Client: How does a small helical binder grip a site that mixes small nonpolar side chains with acids and histidines, partly on helices and partly on loops? The target is a CGNR zinc finger domain-containing protein from Aeromicrobium.

Target sequence: MQFDVHHHGTLVRPSLVLVNSVVAAPGEADALADVAAAGDWFQAVVATLSPGDLGDDLAVDGDGLDALREVRGAVEQILLGRPRASSLAVVNRYETESAPSWGLDLDARGELHVRRRLWGPGVESWLGIVAADCIDLVRDGGRAQVATCATPDCQIVLVPDHHRRRFCCTACAHRTRQARYQRGREGAPVSR

Starting minibinder, 88 residues: MRRSRSSSSEARRRAIREIVRRLKSIALEDPENRDEDGNLSAEVRILILQILFNESLRKKFIPRLEKAAEENPGARELLDAFRRLYGS

Computed backbone of the complex, before any changes:
Amino acid sequence: MQFDVHHHGTLVRPSLVLVNSVVAAPGEADALADVAAAGDWFQAVVATLSPGDLGDDLAVDGDGLDALREVRGAVEQILLGRPRASSLAVVNRYETESAPSWGLDLDARGELHVRRRLWGPGVESWLGIVAADCIDLVRDGGRAQVATCATPDCQIVLVPDHHRRRFCCTACAHRTRQARYQRGREGAPVSR
Amino acid sequence: MRRSRSSSSEARRRAIREIVRRLKSIALEDPENRDEDGNLSAEVRILILQILFNESLRKKFIPRLEKAAEENPGARELLDAFRRLYGS
């Protein structure tokens, strides 16, 4: 079975994955609408994107939902809006307090292991990764390149792989090219 | 009996994992869906996530899956898993 949709740019960054949890088209439900929805969504994020070892506690409760929404709002403001001190404080706090770190351990045989060190539940650990990714995007100059898909009614946020490619995928690009072609033919000036 | 209600949520999460596993397995059969390292491309992984959580994309995907299921047992199993998760 073939997928006939090809994306133009990166959408897989944790910060963009979280931002794109908002409804991508009119009439679609917010993935973070309630605890049950957010739990399903986070399970799918872990299953599809394999964001590393987040430990055994992958449940999303009311605090987890609040954290997901809080970080989503802060990242949106930083990447797409006008950054505010409150949004910076949220991102900085999650990076500092929740982002997993690396440690060294010895196994039973005395061999060195590199191990992920976790500081809380899996969803908060992932939000620490999201926060770190948001900071990396800013540090690397990528914030200036963050865009919303140019197709009408599409709200997908991406970092384009080419400055002329403002569409999230080939389907959106085709739709816009068809609309421009139709306008060009219909709008040809008669009075010239 | 309270465990049966918690078990319903858990059953739903297991169904999501199963759909993702089956989608990844089918997608890996096509070399165009692989990156330079042979892993499933980032684009296809995001599309899988969108199919699960964007009803409009899912509604466009399901008829293609139904057609594939006529000849592909893996596609049939995936279609059955979608129907269990999203209902009849």
């Amino acid at each position: 079975m073939q997928f006939d949709v090809h994306h133009h740019g990166t959408l897989v960054r944790p910060s963009l994955v979280l931002v794109n949890s908002v409804v991508a088209a009119p009439g679609e439900a917010d993935a973070l609408a309630d605890v049950a929805a957010a739990g399903d969504w986070f399970q799918a994020v872990v299953a599809t994107l394999s964001p590393g070892d987040l430990g055994d506690d992958l449940a999303v409760d009311g605090d987890g939902l609040d954290a997901l929404r809080e970080v989503r709002g802060a990242v949106e403001q930083i990447l797409l809006g006008r950054p505010r001190a409150s949004s910076l404080a949220v991102v900085n706090r999650y990076e500092t307090e929740s982002a997993p770190s690396w440690g060294l351990d010895l196994d039973a045989r005395g061999e060195l292991h590199v191990r992920r060190r976790l500081w809380g539940p899996g969803v908060e650990s992932w939000l620490g990764i999201v926060a770190a990714d948001c900071i990396d995007l800013v540090r690397d100059g990528g914030r200036a390149q963050v865009a919303t898909c140019a197709t009408p009614d599409c709200q997908i946020v991406l970092v384009p792989d080419h400055h002329r490619r403002r569409f999230c995928c080939t389907a959106c690009a085709h739709r816009t090219r068809q609309a421009r072609y139709q306008r060009g033919r219909e709008g040809a000036p008669v009075s010239r | 009996m309270r465990r049966s209600r918690s078990s319903s949520s858990e059953a739903r999460r297991r169904a999501i994992r199963e759909i993702v596993r089956r989608l990844k397995s089918i997608a890996l059969e096509d070399p165009e869906n692989r990156d330079e390292d042979g892993n499933l491309s980032a684009e296809v992984r995001i599309l899988i996530l969108q199919i699960l959580f964007n009803e409009s994309l899912r509604k466009k995907f399901i008829p293609r899956l139904e057609k594939a299921a006529e000849e592909n047992p893996g596609a049939r199993e995936l279609l059955d898993a979608f129907r269990r998760l999203y209902g009849s």

Consultant: It has to cover the nonpolar surface while giving the polar groups partners. Every structure and binding outcome here is computed, not measured.

Client: After R12->Y in the binder's first helix and L65->W in its third, how well does it bind?

Consultant: Probably far less well, with no reliable pose predicted. Originally, R12 forms a salt bridge with target D40, and L65 touches target M1. Lost charge or added bulk could be responsible.

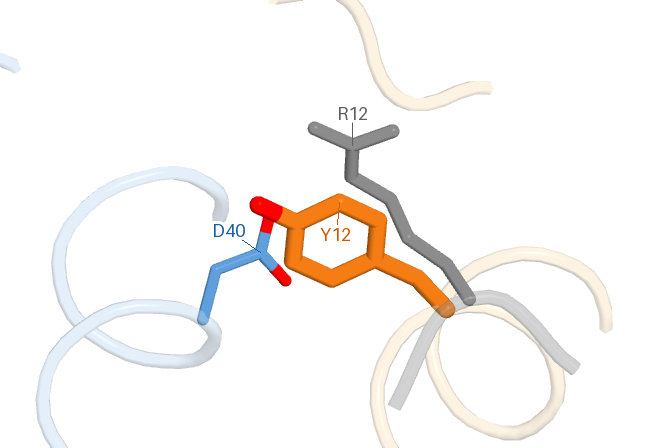
R12->Y laid onto the earlier pose near target D40, with the old side chain gray, the new one orange and target residues blue. Throughout, dashed lines are the polar contacts of just the one model drawn; only those that persist from model to model count as bonds in the text.

Client: Where does E55->R, in helix 3, stand against the start?

Consultant: Level in the predictions, so it is not kept. It removes a like-charge pairing with target E28, but both residues hydrogen-bond to E28 through their backbone, suggesting that charge matters little here.

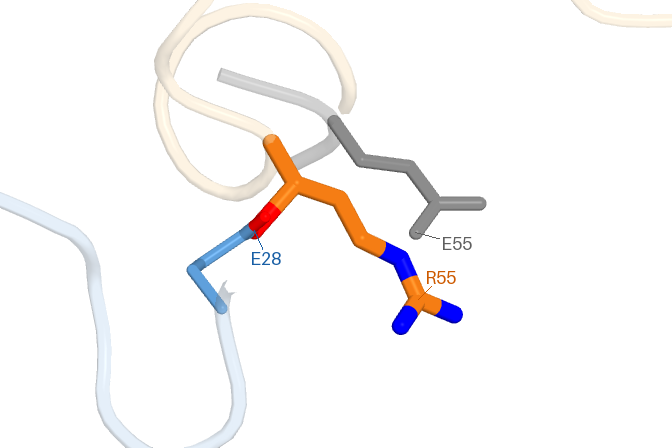
E55->R beside target E28.

Client: Would binding be better or worse after E55->F?

Consultant: Worse, as modelled. The ring reaches target A25, but binder positions 55 and 56 lose their backbone hydrogen bonds to target E28. A polar side chain may suit this edge better.

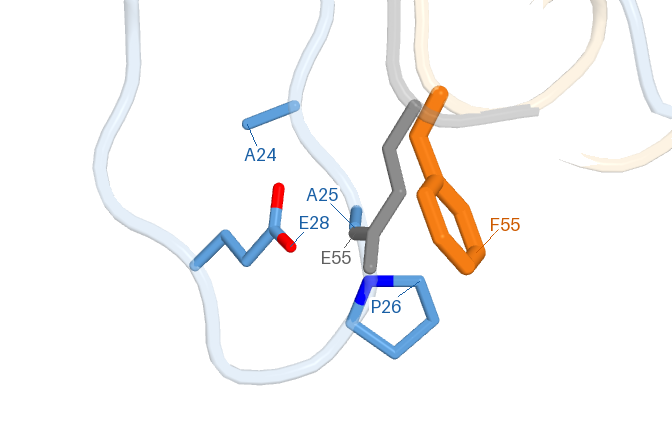
E55->F near target A25 and E28, with the old binder laid onto the new pose.

Client: Does L52->F, in helix 2, raise, lower or preserve binding?

Consultant: It raises predicted binding and becomes the best design so far. Leucine only grazes target A44, whereas phenylalanine rests against it, plausibly filling space over the small alanine. Binder K24 also gains a hydrogen bond to target S50.

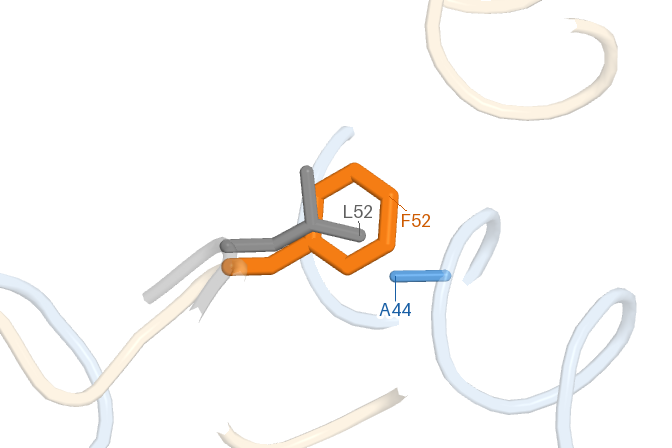
L52->F beside target A44.

Client: Building on that, how well does it bind with I46->V in helix 2 and E55->D?

Consultant: Probably about as well, and neither is kept. Valine retains isoleucine's contacts with target H7, L11 and V12. Aspartate meets target E28, where E55 now lacks a steady partner, without evident benefit.

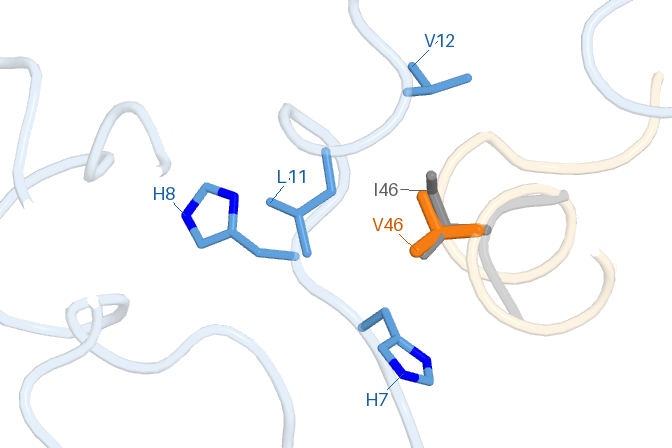
I46->V among target H7, L11 and V12.

Client: Where does R3->D, in the opening loop, with V20->M in helix 1 stand?

Consultant: Far behind, with no dependable complex predicted. R3 hardly reaches target A36, but V20 sits against target A47 and T48. Methionine may be too long there, though the charge reversal could contribute.

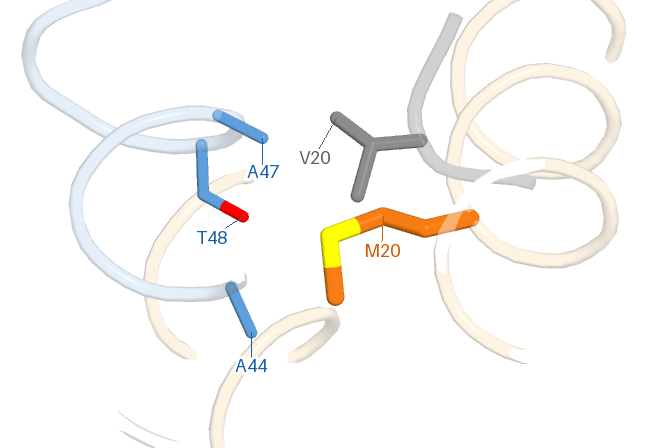
V20->M near target A44, A47 and T48.

Client: Is it better or worse after F53->D in helix 2?

Consultant: Much worse, apparently: the prediction finds no convincing pose. F53 lies against target W41 and A44. Aspartate removes that nonpolar cover and brings a charge that is probably costly to bury.

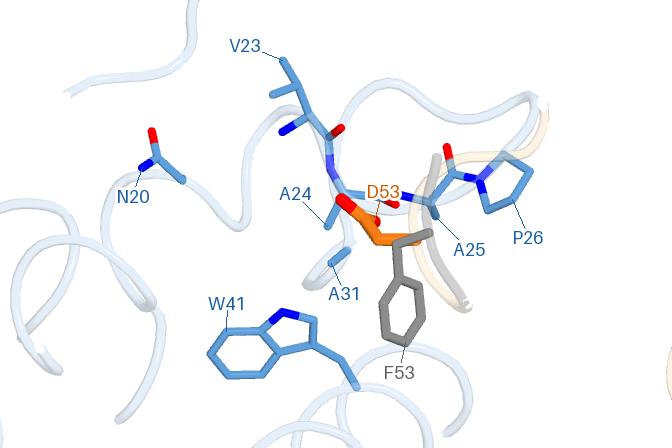
F53->D laid onto the earlier pose near target A24, A31 and W41.

Client: What do A42->S and I46->M, both in helix 2, do to binding?

Consultant: They lower it in the model. Serine keeps alanine's contact with target V12 and hydrogen-bonds to the target H8 backbone. Methionine keeps target L11 but trades H7 and V12 for N20, and the binder shifts. Since valine is tolerated, position 46 may prefer a compact branched residue.

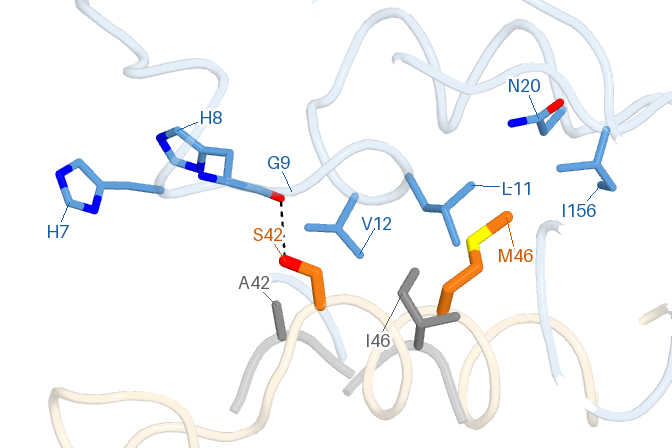
I46->M and A42->S near target H8, L11, V12 and N20.

Client: How well does it bind after V20->L and L23->F in helix 1?

Consultant: Probably far less well, and no trustworthy pose emerges. L23 only brushes target M1, while V20 nestles against target A47 and T48. Both mutants enlarging V20 lose the pose, hinting at tight space, but each carries another swap.

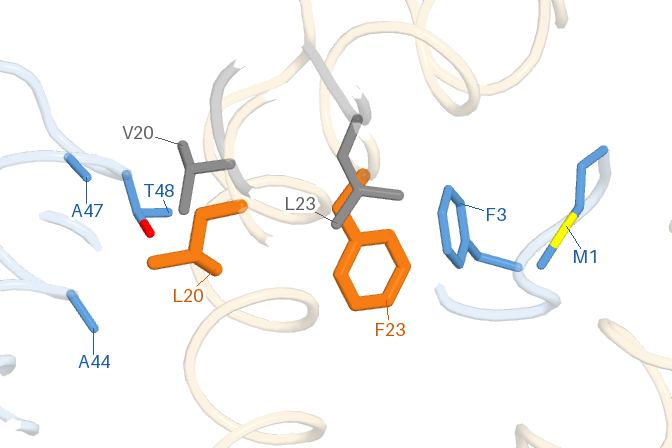
V20->L and L23->F near target M1, F3, A47 and T48.

Client: Where does Q50->M, in helix 2, stand?

Consultant: Far behind in predicted binding. Glutamine lies against target H7, whereas methionine goes to target I156, and binder I46 also loses H7. The lengths are similar, so the polar amide probably matters.

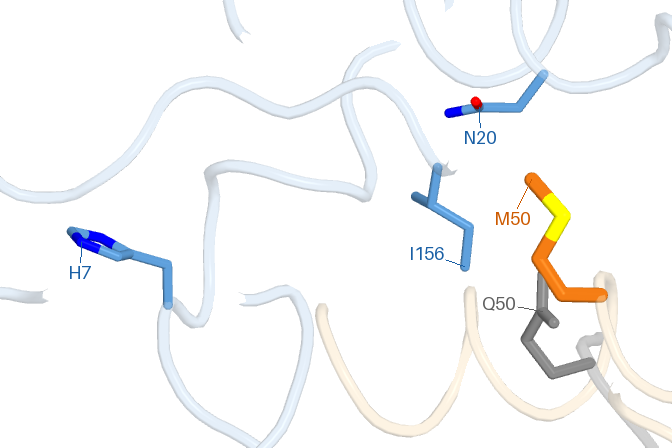
Q50->M with target H7, N20 and I156.

Client: Better or worse with R3->Y and, in helix 2, R45->Y?

Consultant: Predicted to be worse. Both arginines make only marginal contact. Y3 finds no steady partner, while Y45 settles on target V12 and T48. The pose shifts, costing binder R17 its contact with target Q43 and binder A42 its contact with V12, so the new ring may be crowding the fit.

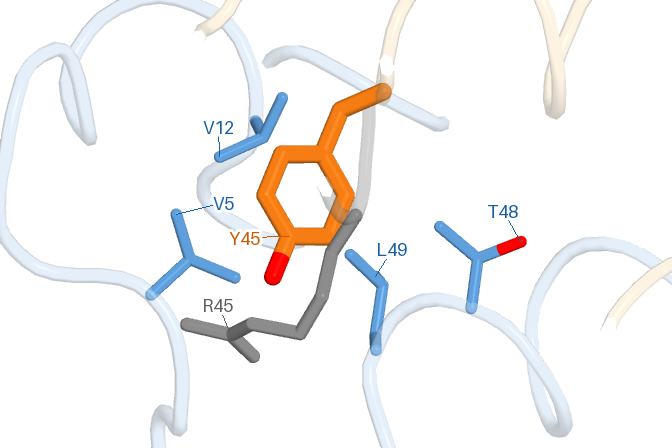
R45->Y near target V12, T48 and L49.

Client: Do E43->D in helix 2 and A81->L in helix 4 raise, lower or preserve binding?

Consultant: They raise it computationally, and both enter the best design so far. Glutamate merely touches target G9, while the shorter aspartate hydrogen-bonds to target H6 and the H7 backbone. That is the likelier cause, since position 81 has no steady target contact either way, though leucine could act through the fold.

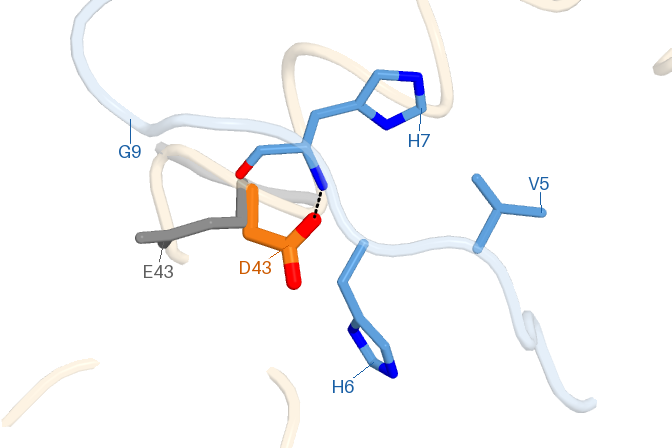
E43->D near target H6, H7 and G9.

Client: From there, how does it bind after I48->E and L49->Y in helix 2?

Consultant: Probably far less well. Glutamate largely gives up isoleucine's contact with target T48. Tyrosine keeps target V45 but exchanges A44 and T48 for the target's V17 and L49. Binder K24 loses its hydrogen bonds to target T48 and S50. This patch seems to prefer aliphatic side chains to charge or bulk.

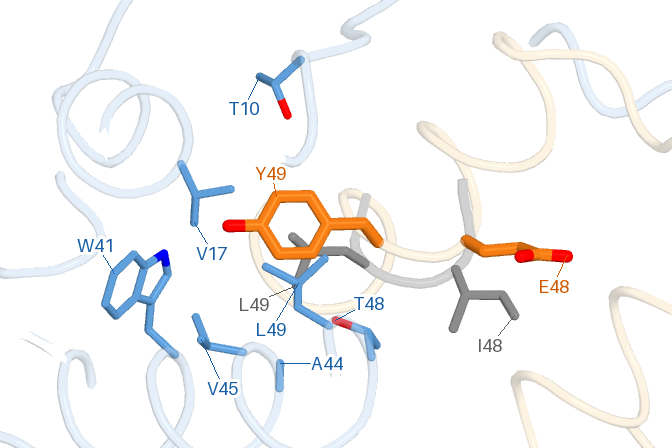
L49->Y and I48->E near target V17, V45, T48 and L49.

Client: Where does Q50->M stand when paired with R64->L in helix 3?

Consultant: Far behind, by prediction. Methionine again leaves target H7 for I156, and leucine cannot reproduce arginine's salt bridge to target D4 or hydrogen bond to the target Q2 backbone. The pose shifts and binder D43 loses its hydrogen bonds. Q50->M is damaging alone, so the share due to R64->L is unclear.

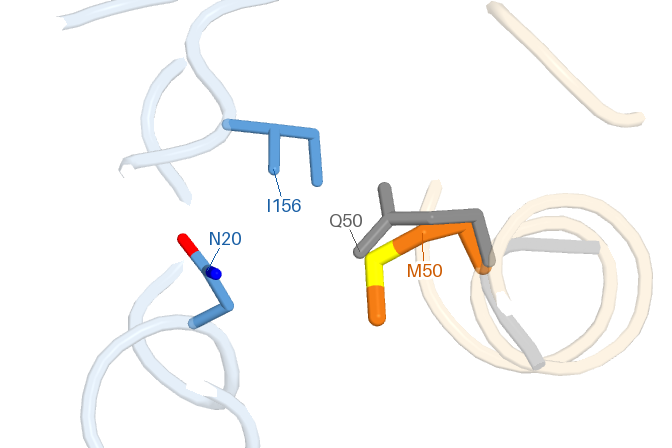
Q50->M near target N20 and I156, with the old binder laid onto the new pose.

Client: Would it be better or worse after D43->S and L47->Y in helix 2?

Consultant: Better, as computed, and this becomes the best design so far. Serine preserves the hydrogen bonds to target H6 and H7. Tyrosine keeps leucine's contacts with target F3 and H7, adds V5 and hydrogen-bonds to D4, so a ring with a polar tip seems suited to this mixed loop. Binder Q50 also gains a hydrogen bond to the target A24 backbone. Neither swap can be credited alone.

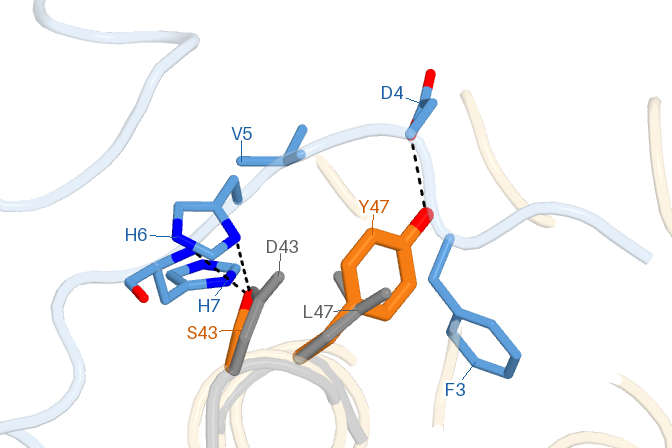
L47->Y and D43->S along target F3, D4, V5, H6 and H7.

Client: On that design, what do N33->S, in a loop, and S43->P do to binding?

Consultant: They lower it sharply in the prediction. Position 33 loses target F3. Proline touches target H7 and G9 but, lacking a hydroxyl and a backbone NH, makes neither of serine's hydrogen bonds. Binder Y47 also loses its bond to target D4, suggesting a looser hold on the loop.

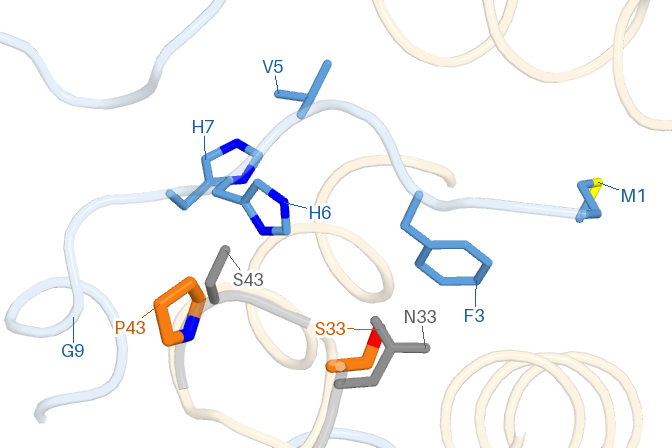
S43->P and N33->S near target F3, H6, H7 and G9.

Client: How well does it bind after V44->S and L49->A in helix 2?

Consultant: Probably less well. Serine still touches target F3, though it offers less nonpolar surface than valine. Alanine keeps target T48 and meets the target's L49, but loses leucine's contacts with A44 and V45, perhaps leaving a hollow.

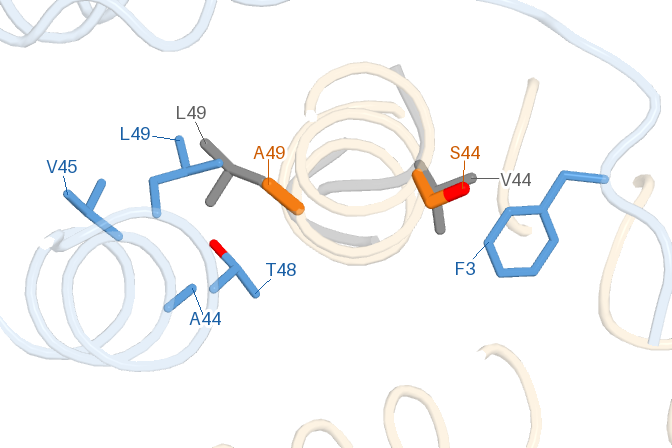
L49->A and V44->S near target F3, A44, V45 and T48.

Client: Where does S43->F with R64->L stand?

Consultant: Far behind, according to the model. Phenylalanine keeps a backbone hydrogen bond to target H7 and reaches G9 and L11, but loses H6. Leucine again gives up target Q2 and D4, and the pose shifts. Bulk at 43, lost charge at 64 or both may be responsible.

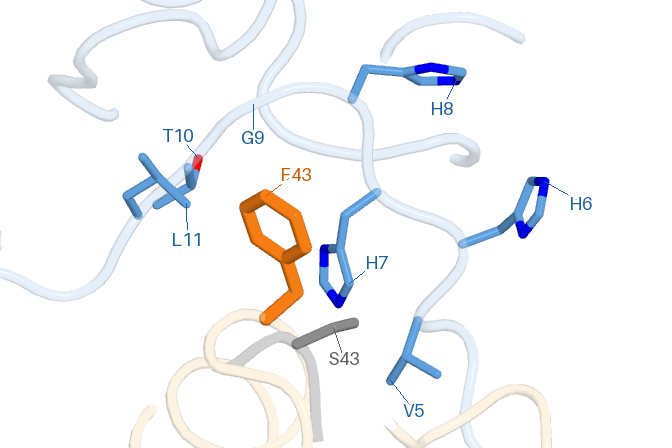
S43->F among target H6, H7, G9 and L11.

Client: Which design comes out best overall?

Consultant: The one carrying E43->S, L47->Y, L52->F and A81->L. It is predicted to bind far better than the start, with a confidently modelled interface.

Final sequence: MRRSRSSSSEARRRAIREIVRRLKSIALEDPENRDEDGNLSASVRIYILQIFFNESLRKKFIPRLEKAAEENPGARELLDLFRRLYGS

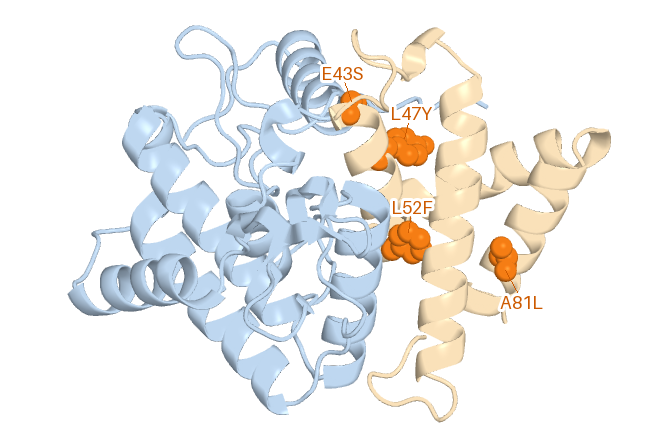
The final complex, with the target pale blue, the binder pale orange and side chains that differ from the start as orange spheres.

Client: So what does this target want from a binder?

Consultant: The predictions favor nonpolar cover for the target helix spanning W41 to T48: aromatic rings at binder positions 52 and 53, and aliphatic residues at 20, 48 and 49. Isoleucine or valine suits position 46, against target L11 and V12.

Along the target's N-terminal loop, they favor a small hydrogen-bonding residue at binder position 43, tyrosine at 47 and glutamine at 50. The best design also keeps binder R12 and R64 opposite target D40 and D4, though neither is changed in isolation.

The clearest swaps to avoid are aspartate at 53, methionine at 50 and, less severely, phenylalanine at 55. Paired swaps also caution against enlarging 20, putting proline or a large ring at 43, adding charge at 48 and resizing 49. Extra contacts seem to help only when they leave the existing fit intact.